The target was Stage 0 sporulation protein A homolog, from Eubacteriales.

Target sequence: MRVLVIDDDIVYRNGISIAAKNRKWQPVACKDIETAKQIIQSEPPDLIISDCLLYDETVIDLLHWMKMQNIAIPVIAVSASDDESLPDKVIKCGARNFYDKLDFNLSKIYEELEKWKV

Starting binder, a 77-residue minibinder: SVEEELEEEREMKRIIERFIFYIREGLSSDKEVLVNQDVLDDEDHIVETSREEAERALSILEDALEETEAAIAALEQ

Structure prediction before any mutation:
Amino acid sequence: MRVLVIDDDIVYRNGISIAAKNRKWQPVACKDIETAKQIIQSEPPDLIISDCLLYDETVIDLLHWMKMQNIAIPVIAVSASDDESLPDKVIKCGARNFYDKLDFNLSKIYEELEKWKV
Amino acid sequence: SVEEELEEEREMKRIIERFIFYIREGLSSDKEVLVNQDVLDDEDHIVETSREEAERALSILEDALEETEAAIAALEQ
């Protein structure tokens, strides 16, 4: 399974990439939405795991662009923000799920991934 | 082969343990959290991060370590 990881923090990005490799997934990582768009168009992933806040943009910008491009790749949003309105916003924009980054790990999404492949 | 799979899991375990050690070392500081990235062939070996992001990466890696240890145990039996 190819996984695109979008996060501007190199330590977290490398941590989640190692966890994906440990599951025999094929991670590719980038730090911003512009690079993510290029990867999605040239080598589309099976799953996207994205930080909600990326420099001056948000995962909502990515989700909107994906809808405009008719791209249906599942997106899991992760956030360090305590903004209580953010989960509903990203789900409404098309994210499959939302996690607090402290509560997130790949084992928590395993059952969700199985449901999506039915 | 089982032997090849077991060695792959043990190598992944060593990588995870090394990164966990570097993150914990960075978190022991009272100042900036400086983390050695020598586990992933990055150009920069030591990078600065926030305490919160280091803790989040540690949580991801500790879960991955549990998975690797379970995989090794299964292959040994």

Every structure here was predicted, and every change in binding was a computer model's judgment of that structure rather than a measurement.

## Trial 1

The starting binder was the first template, the best design so far against which each variant was compared. It received A57->K + L61->M, both in its second helix. A57 had sat against the target's V11 and Y12, and L61 against the target's G15 and I18.

The result was a large predicted loss, and the template was kept. The variant could not be placed on the target with confidence. Lysine probably needed more room than alanine's single methyl group had occupied, although methionine may have contributed too.

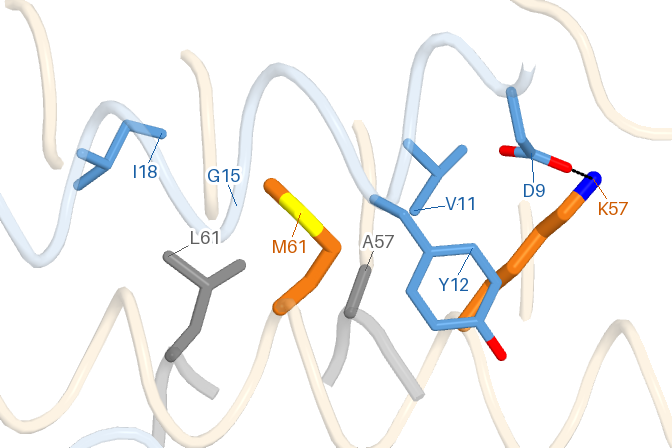
A57->K + L61->M near target D9, V11, Y12, G15 and I18, with old side chains gray, new ones orange and target residues blue. In every panel, a dashed line is a polar contact in that particular model; the description keeps to bonds found in a majority of the models.

## Trial 2

The mutations were E9->I + L61->F. E9, in the binder's first helix, had formed a salt bridge with the target's K24, while L61 had covered target G15 and I18.

Predicted affinity decreased sharply, and no dependable binding arrangement emerged. Isoleucine could not pair with a positive charge, and a rigid phenyl ring may have crowded the target helix. Either change could have been responsible.

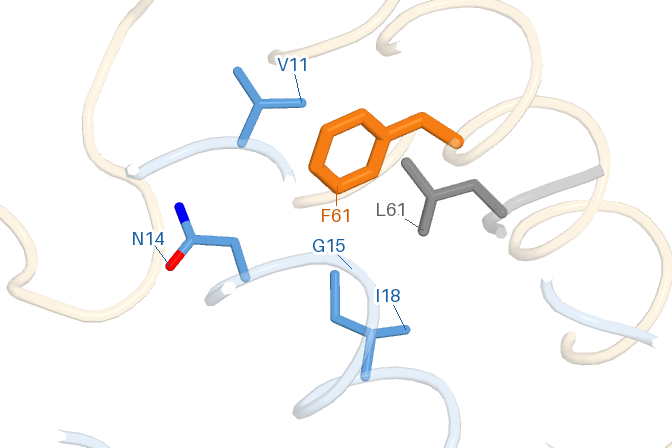
L61->F near target V11, N14, G15 and I18.

## Trial 3

I15->W + A57->F put an aromatic ring on each binder helix. I15 had only grazed the target's I18, whereas A57 had fitted against target V11 and Y12.

This variant was far inferior by the score, and its position on the target was uncertain. Phenylalanine was nonpolar like the surface it faced, so any trouble at position 57 probably came from size. The bulky tryptophan was another suspect.

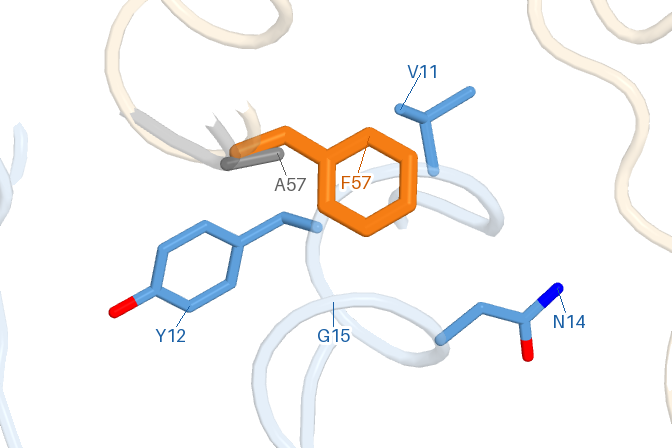
A57->F overlaid on the template's pose, near target V11, Y12, N14 and G15.

## Trial 4

L40->N + S50->R altered two binder loop positions. L40 had rested on the target's N14 and I18, and S50 had lain just within reach of target D9.

A large predicted loss followed, with no reliable model of the complex. Asparagine was plausibly a poor partner for the hydrocarbon side chain of target I18. Arginine might in principle have paired with target D9, but there was no evidence that it did.

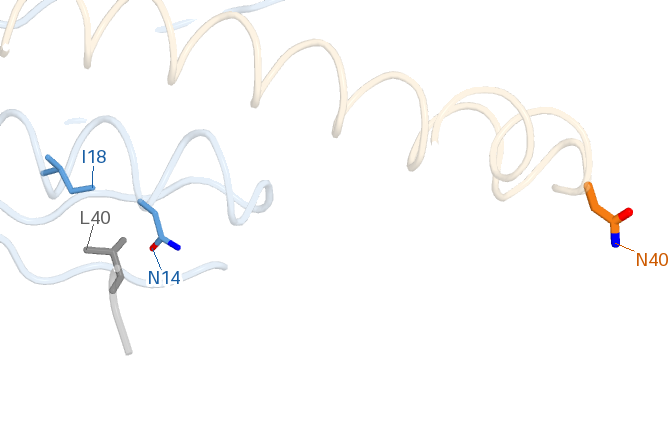
L40->N overlaid on the template's pose, near target N14 and I18.

## Trial 5

Next came T49->Y + A57->R. The binder's loop residue T49 had hydrogen-bonded to target D9 and touched target V11, and A57 had met V11 and its neighbor Y12.

Predicted affinity fell steeply, and the binder found no convincing placement. Lysine, phenylalanine and arginine at position 57 had now all accompanied large losses. Their shared bulk suggested a tight space, though each had come with a second mutation.

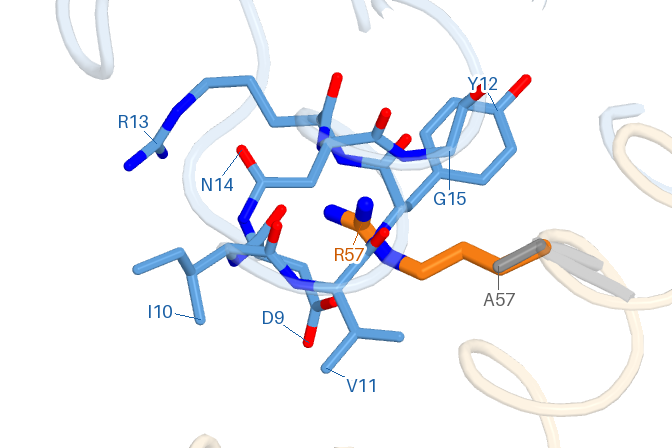
A57->R overlaid on the template's pose, near the target stretch from D9 to G15.

## Trial 6

I60->D + T68->L changed the binder's second helix. I60 had nestled among the target's Y12, I16, F104 and N105, and T68 had hydrogen-bonded to target N22.

The variant was much inferior by the score and gave no trustworthy complex, so the starting binder remained the template. Aspartate was the likelier cause, since burying a charge among mostly nonpolar side chains costs it the water that stabilizes it. Leucine's effect could not be separated.

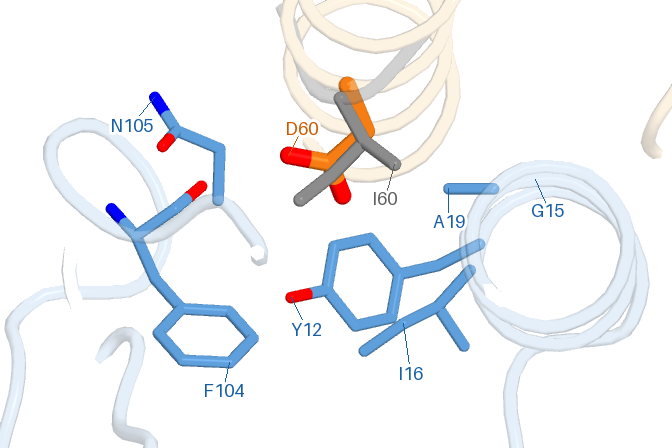
I60->D overlaid on the template's pose, near target Y12, G15, I16, A19, F104 and N105.

## Trial 7

S59->L + E67->Y also fell in the second helix. S59 had brushed the target's L102, and E67 had made a salt bridge with target R23.

The modelled interface improved, and this variant became the template. L59 now lay against target L102, which the binder's R56 no longer contacted, and Y67 leaned on target R23. The binder's D63 took over the salt bridge to R23 and added a hydrogen bond to the backbone of target S107. The pair seemed to add packing while preserving a charge partner for the arginine.

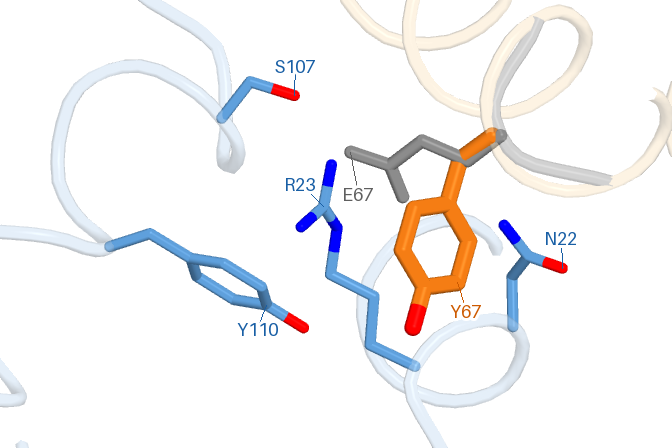
E67->Y near target N22, R23, S107 and Y110.

## Trial 8

The new template received I15->Y + L59->Q. I15 had been at the fringe of the target's I18, and L59 had made a nonpolar contact with target L102.

Predicted affinity decreased, and neither mutation was kept. Y15 did settle against target I18, but Q59 only skimmed target L102, F104 and N105. The binder's R56 returned to L102, while D63 lost its bond to the backbone of target S107. A polar amide probably served L102 less well than leucine had.

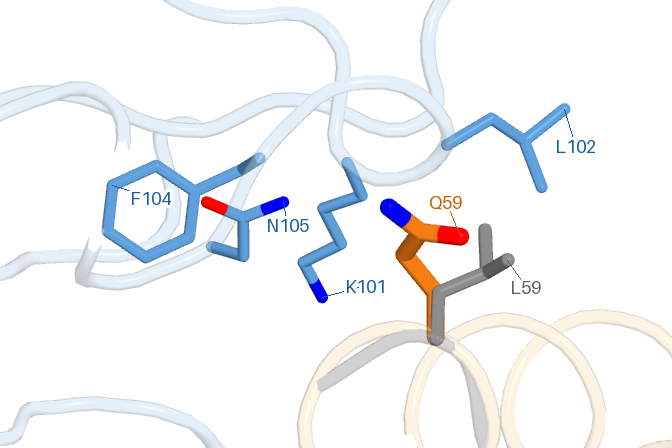
L59->Q near target K101, L102, F104 and N105.

## Trial 9

This trial combined E53->Q + L61->A in the second helix. E53 had touched the target's D9 and formed a salt bridge with target K101, but it also sat near the like charges of target D7 and D51. L61 had covered target G15 and I18.

Predicted affinity was essentially unchanged, and the template stayed. Q53 still touched target D9 but shed both the attraction and the repulsion, which may have cancelled. A61 made no lasting contact, and the binder's I60 shifted from target I16 to G15. Leucine at 61 thus appeared dispensable, at least in this combination.

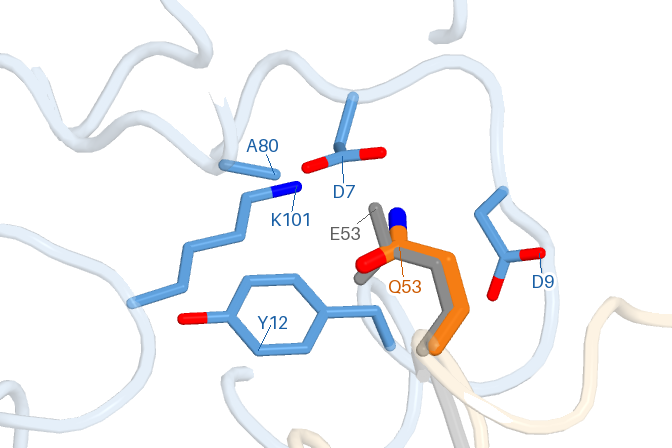
E53->Q near target D7, D9, Y12, A80 and K101.

## Trial 10

The binder was given L40->N + D63->G. L40 had rested on the target's I18. D63, in the second helix, had bridged to target R23, touched N105 and hydrogen-bonded to S107, including its backbone.

The modelled interface deteriorated, and the variant was set aside. Neither new residue held a consistent contact with the target. Removing the aspartate's polar network was a likely cost, and glycine also tends to weaken helices, but asparagine had given up a contact as well.

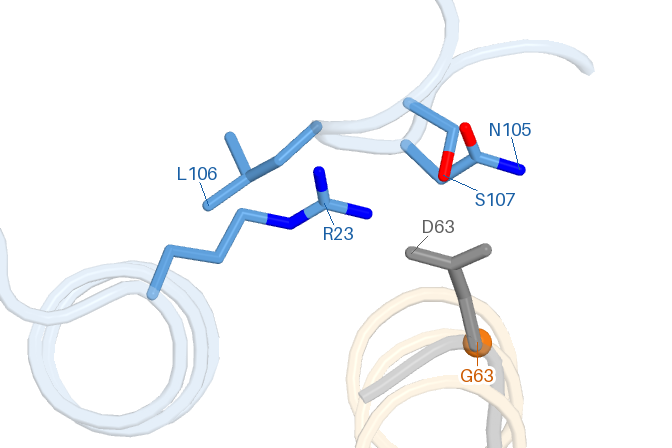
D63->G near target R23, N105, L106 and S107.

## Trial 11

Q37->N + R56->A shortened two side chains. The binder's loop residue Q37 had touched target V11 and hydrogen-bonded to target N14. R56, in the second helix, had stretched across target Y12, A80 and K101.

This pair brought a predicted gain and was carried into the template. N37 kept the hydrogen bond and now touched target I10. A56 still met target Y12 and K101, and the binder's E53 drew into closer contact with K101. Removing a long, positive side chain beside that lysine may have eased crowding or repulsion, though the credit belonged to the pair.

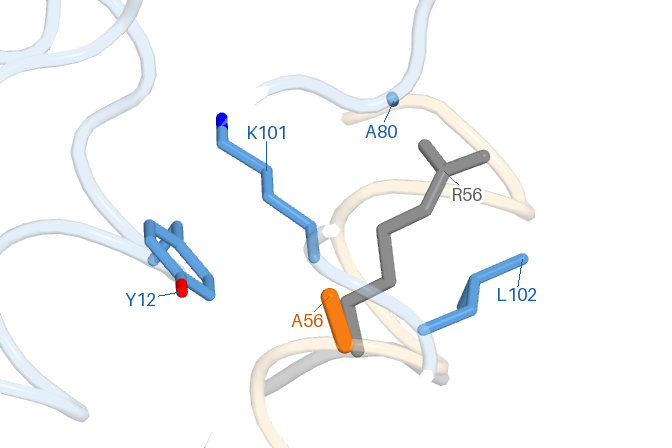
R56->A near target Y12, A80, K101 and L102.

## Trial 12

I16->Y + L61->T changed one position in each binder helix. I16 had contacted the target's N22, and L61 had lain over target G15 and I18.

Predicted affinity decreased greatly. Y16 reached target I18 and hydrogen-bonded to N22, while T61 hardly met G15. Elsewhere, binder I60 and Y67 gained contacts, but binder M12 came away from target K21 and N22, and binder I23 from target V11. Since alanine at 61 had been tolerated, a shorter side chain was an insufficient explanation. Tyrosine may have displaced the first helix, or the branched threonine may have suited the second poorly.

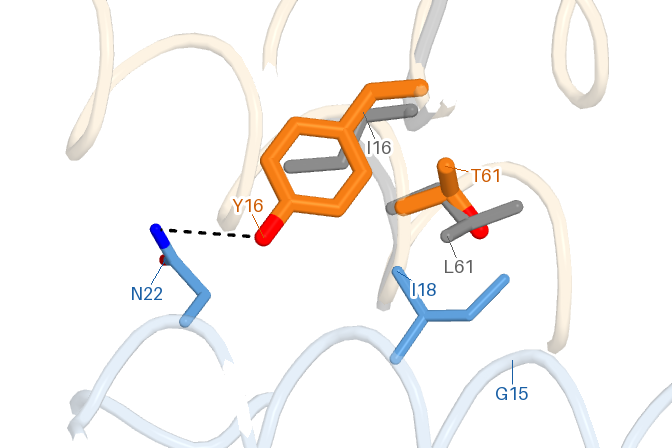
I16->Y + L61->T near target G15, I18 and N22.

## Trial 13

S50->L + E55->A altered two peripheral binder residues. S50, in a loop, had only approached the target's D9, and E55, in the second helix, had grazed target L102.

The modelled interface deteriorated markedly. Both new residues remained marginal, so their own contacts did not explain the result. Farther away, binder V35 left target V11, V39 left target I18, and N37 lost its hydrogen bond to target N14, suggesting an indirect disturbance of that strand and loop.

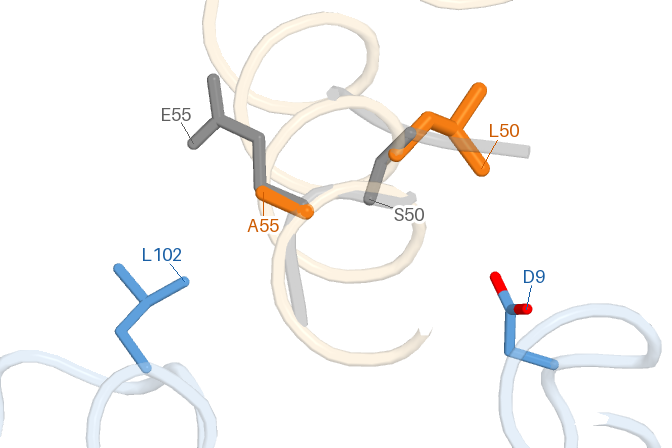
S50->L + E55->A near target D9 and L102.

## Trial 14

The mutations were F19->P + L59->V. F19, in the binder's first helix, had spanned the target's V11, N14 and I18, and L59 had lain against target L102.

By the score the variant was about level with the template, which was retained. V59 kept the L102 contact, consistent with a preference for nonpolar side chains there. P19 made only a faint contact with target I18. The contacts did not explain why losing the ring and introducing a helix-disrupting proline cost so little.

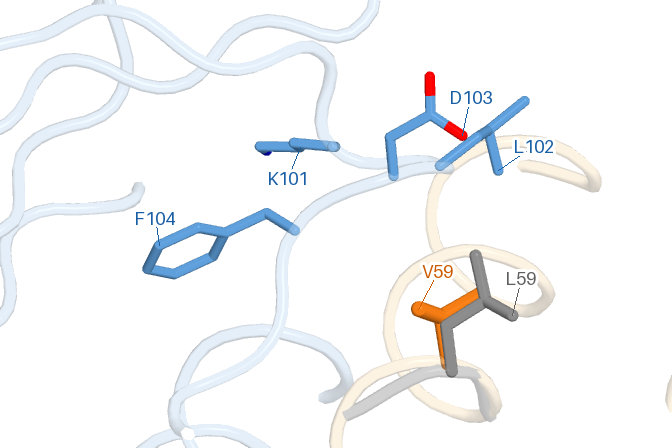
L59->V near target K101, L102, D103 and F104.

## Trial 15

L40->T + T68->V came next. The binder's loop residue L40 had contacted target I18, and T68, in the second helix, had hydrogen-bonded to target N22.

The variant was superior by the score and became the template. T40 met both target N14 and I18, although binder V39 withdrew from I18. V68 only brushed target N22, but binder Y67 now rested on it. With both a methyl and a hydroxyl group, threonine perhaps suited the mixed surface facing position 40 better than asparagine had. The hydrogen bond from position 68 appeared to be expendable.

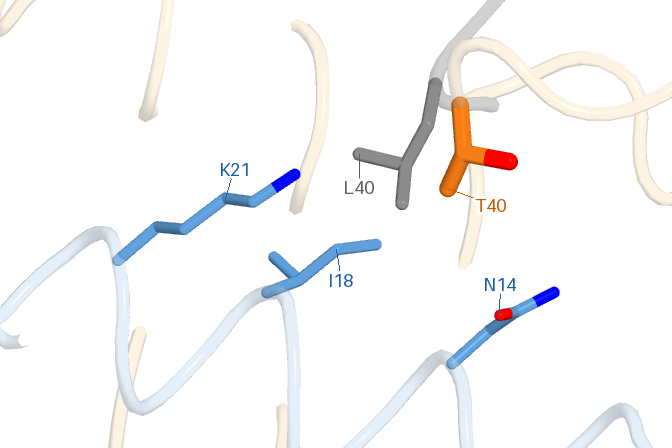
L40->T near target N14, I18 and K21.

## Trial 16

D42->A + E55->P removed two negative charges from the binder. D42, in a loop, had hydrogen-bonded to the target's N14, while E55 had made little contact beyond grazing target L102.

There was a large predicted loss. A42 no longer held the target, and binder T40 also lost target N14, although V39 regained target I18. P55 remained peripheral. A weaker grip on N14 was one plausible cause, and proline's strain on the second helix was another.

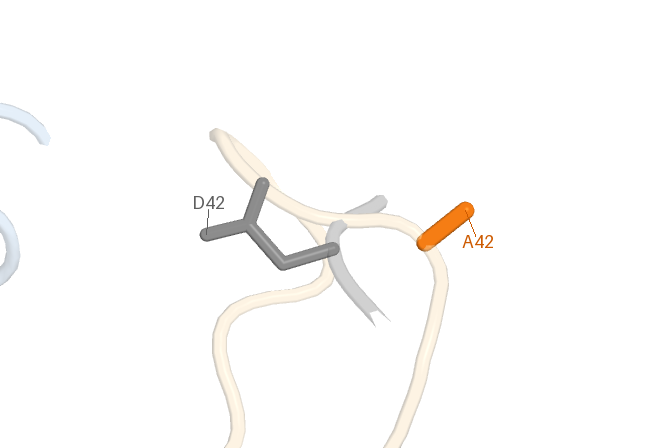
D42->A with the old binder overlaid on the new pose, where no target residue was near enough to draw.

## Trial 17

This trial paired E9->Q + V47->L. E9 had made the salt bridge to the target's K24, and V47, on the binder's second strand, had touched target I10.

Predicted affinity dropped a long way. Q9 only skimmed target N22 and K24, but binder E5 and E8 formed substitute salt bridges to K24, so lost charge pairing was an incomplete explanation. L47 kept target I10 and binder F19 gained target G15, while binder V35 lost target V11. The longer leucine may have unsettled the strands.

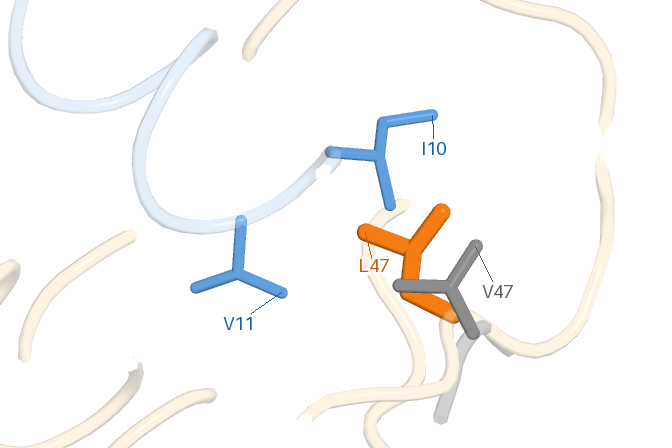
V47->L near target I10 and V11.

## Trial 18

M12->Q + V68->F changed both binder helices. M12 had lain along the target's K21 and N22, and V68 had been at the edge of N22.

The variant proved far inferior by the score. Q12 had no persistent target contact. F68 pressed against target N22, but binder Y67 lost that residue and binder T40 lost target N14. The new ring seemingly just replaced an existing contact, while glutamine failed to reproduce methionine's packing.

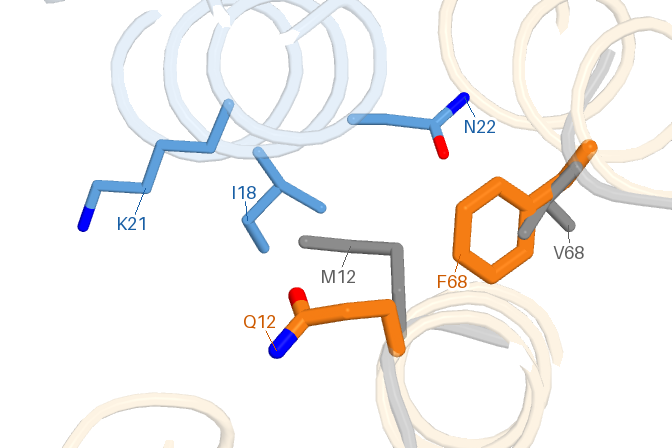
M12->Q + V68->F near target I18, K21 and N22.

## Trial 19

F19->L + I23->Y both lay in the binder's first helix. F19 had spread over the target's V11, N14 and I18, and I23 had touched target V11.

The modelled interface deteriorated severely, and the template stood. L19 only grazed target I10 and N14, while Y23 stayed on V11. Binder T40 lost target N14, E53 loosened against target K101, and A64 lost its backbone hydrogen bond to target N22. Because proline at 19 had been tolerated, the bulkier tyrosine shifting the binder seemed a likelier cause than the missing phenyl ring.

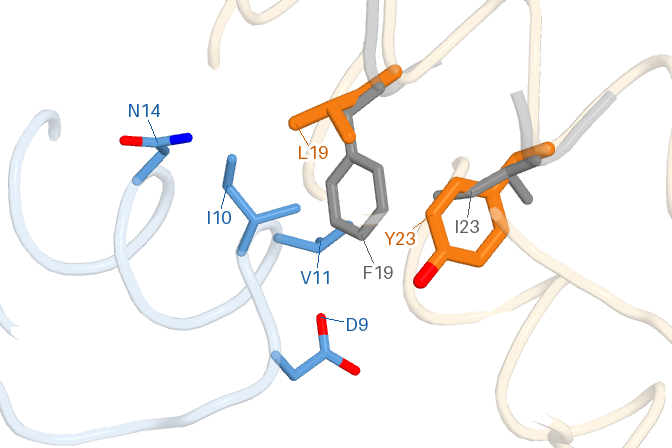
F19->L + I23->Y with the old binder overlaid on the new pose, near target D9, I10, V11 and N14.

## The best design

The best design came from trial 15 and carried Q37->N + L40->T + R56->A + S59->L + E67->Y + T68->V. Its interface was confidently modelled, with a large predicted gain over the starting binder.

Final sequence: SVEEELEEEREMKRIIERFIFYIREGLSSDKEVLVNNDVTDDEDHIVETSREEAEAALLILEDALEYVEAAIAALEQ

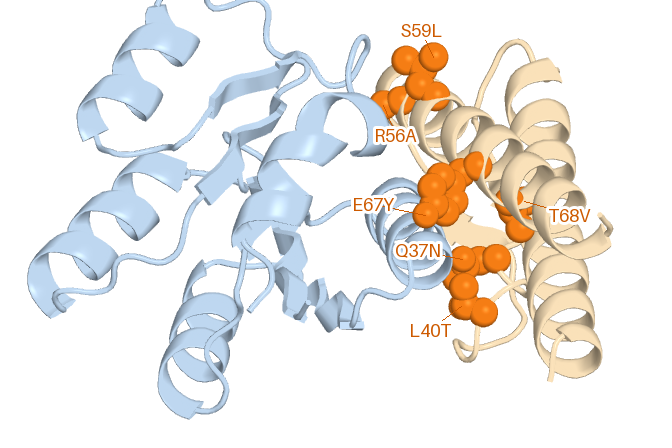
The whole final complex, with the target pale blue, the binder pale orange and side chains differing from the start as orange spheres.

## What this target wants

Because mutations were always paired, preferences at single positions remained inferences. The predictions favored a close nonpolar fit along the target helix running from I10 to R23. That meant a tiny side chain at binder position 57 against target V11 and Y12, and a hydrophobic one at 60 among target Y12, I16 and F104. They also favored keeping binder M12, I16, I23, V35 and V47, and having leucine or valine at 59 against target L102. Alanine sufficed at 56.

Around this core, the predictions favored compact polar residues at binder positions 37, 40 and 42 facing target N14, with threonine at 40 also covering target I18. Binder T49 bonded to target D9, E9 paired with target K24, and D63 linked target R23 and S107, with Y67 lying against target N22 and R23.

The changes to avoid, by these predictions, were bulk at binder position 57, charge at 60, asparagine at 40, glutamine at 12 or 59, and removal of the aspartates at 42 and 63. Larger rings at 16, 23 or 68 also accompanied predicted losses, each time making a local contact while others disappeared across the interface.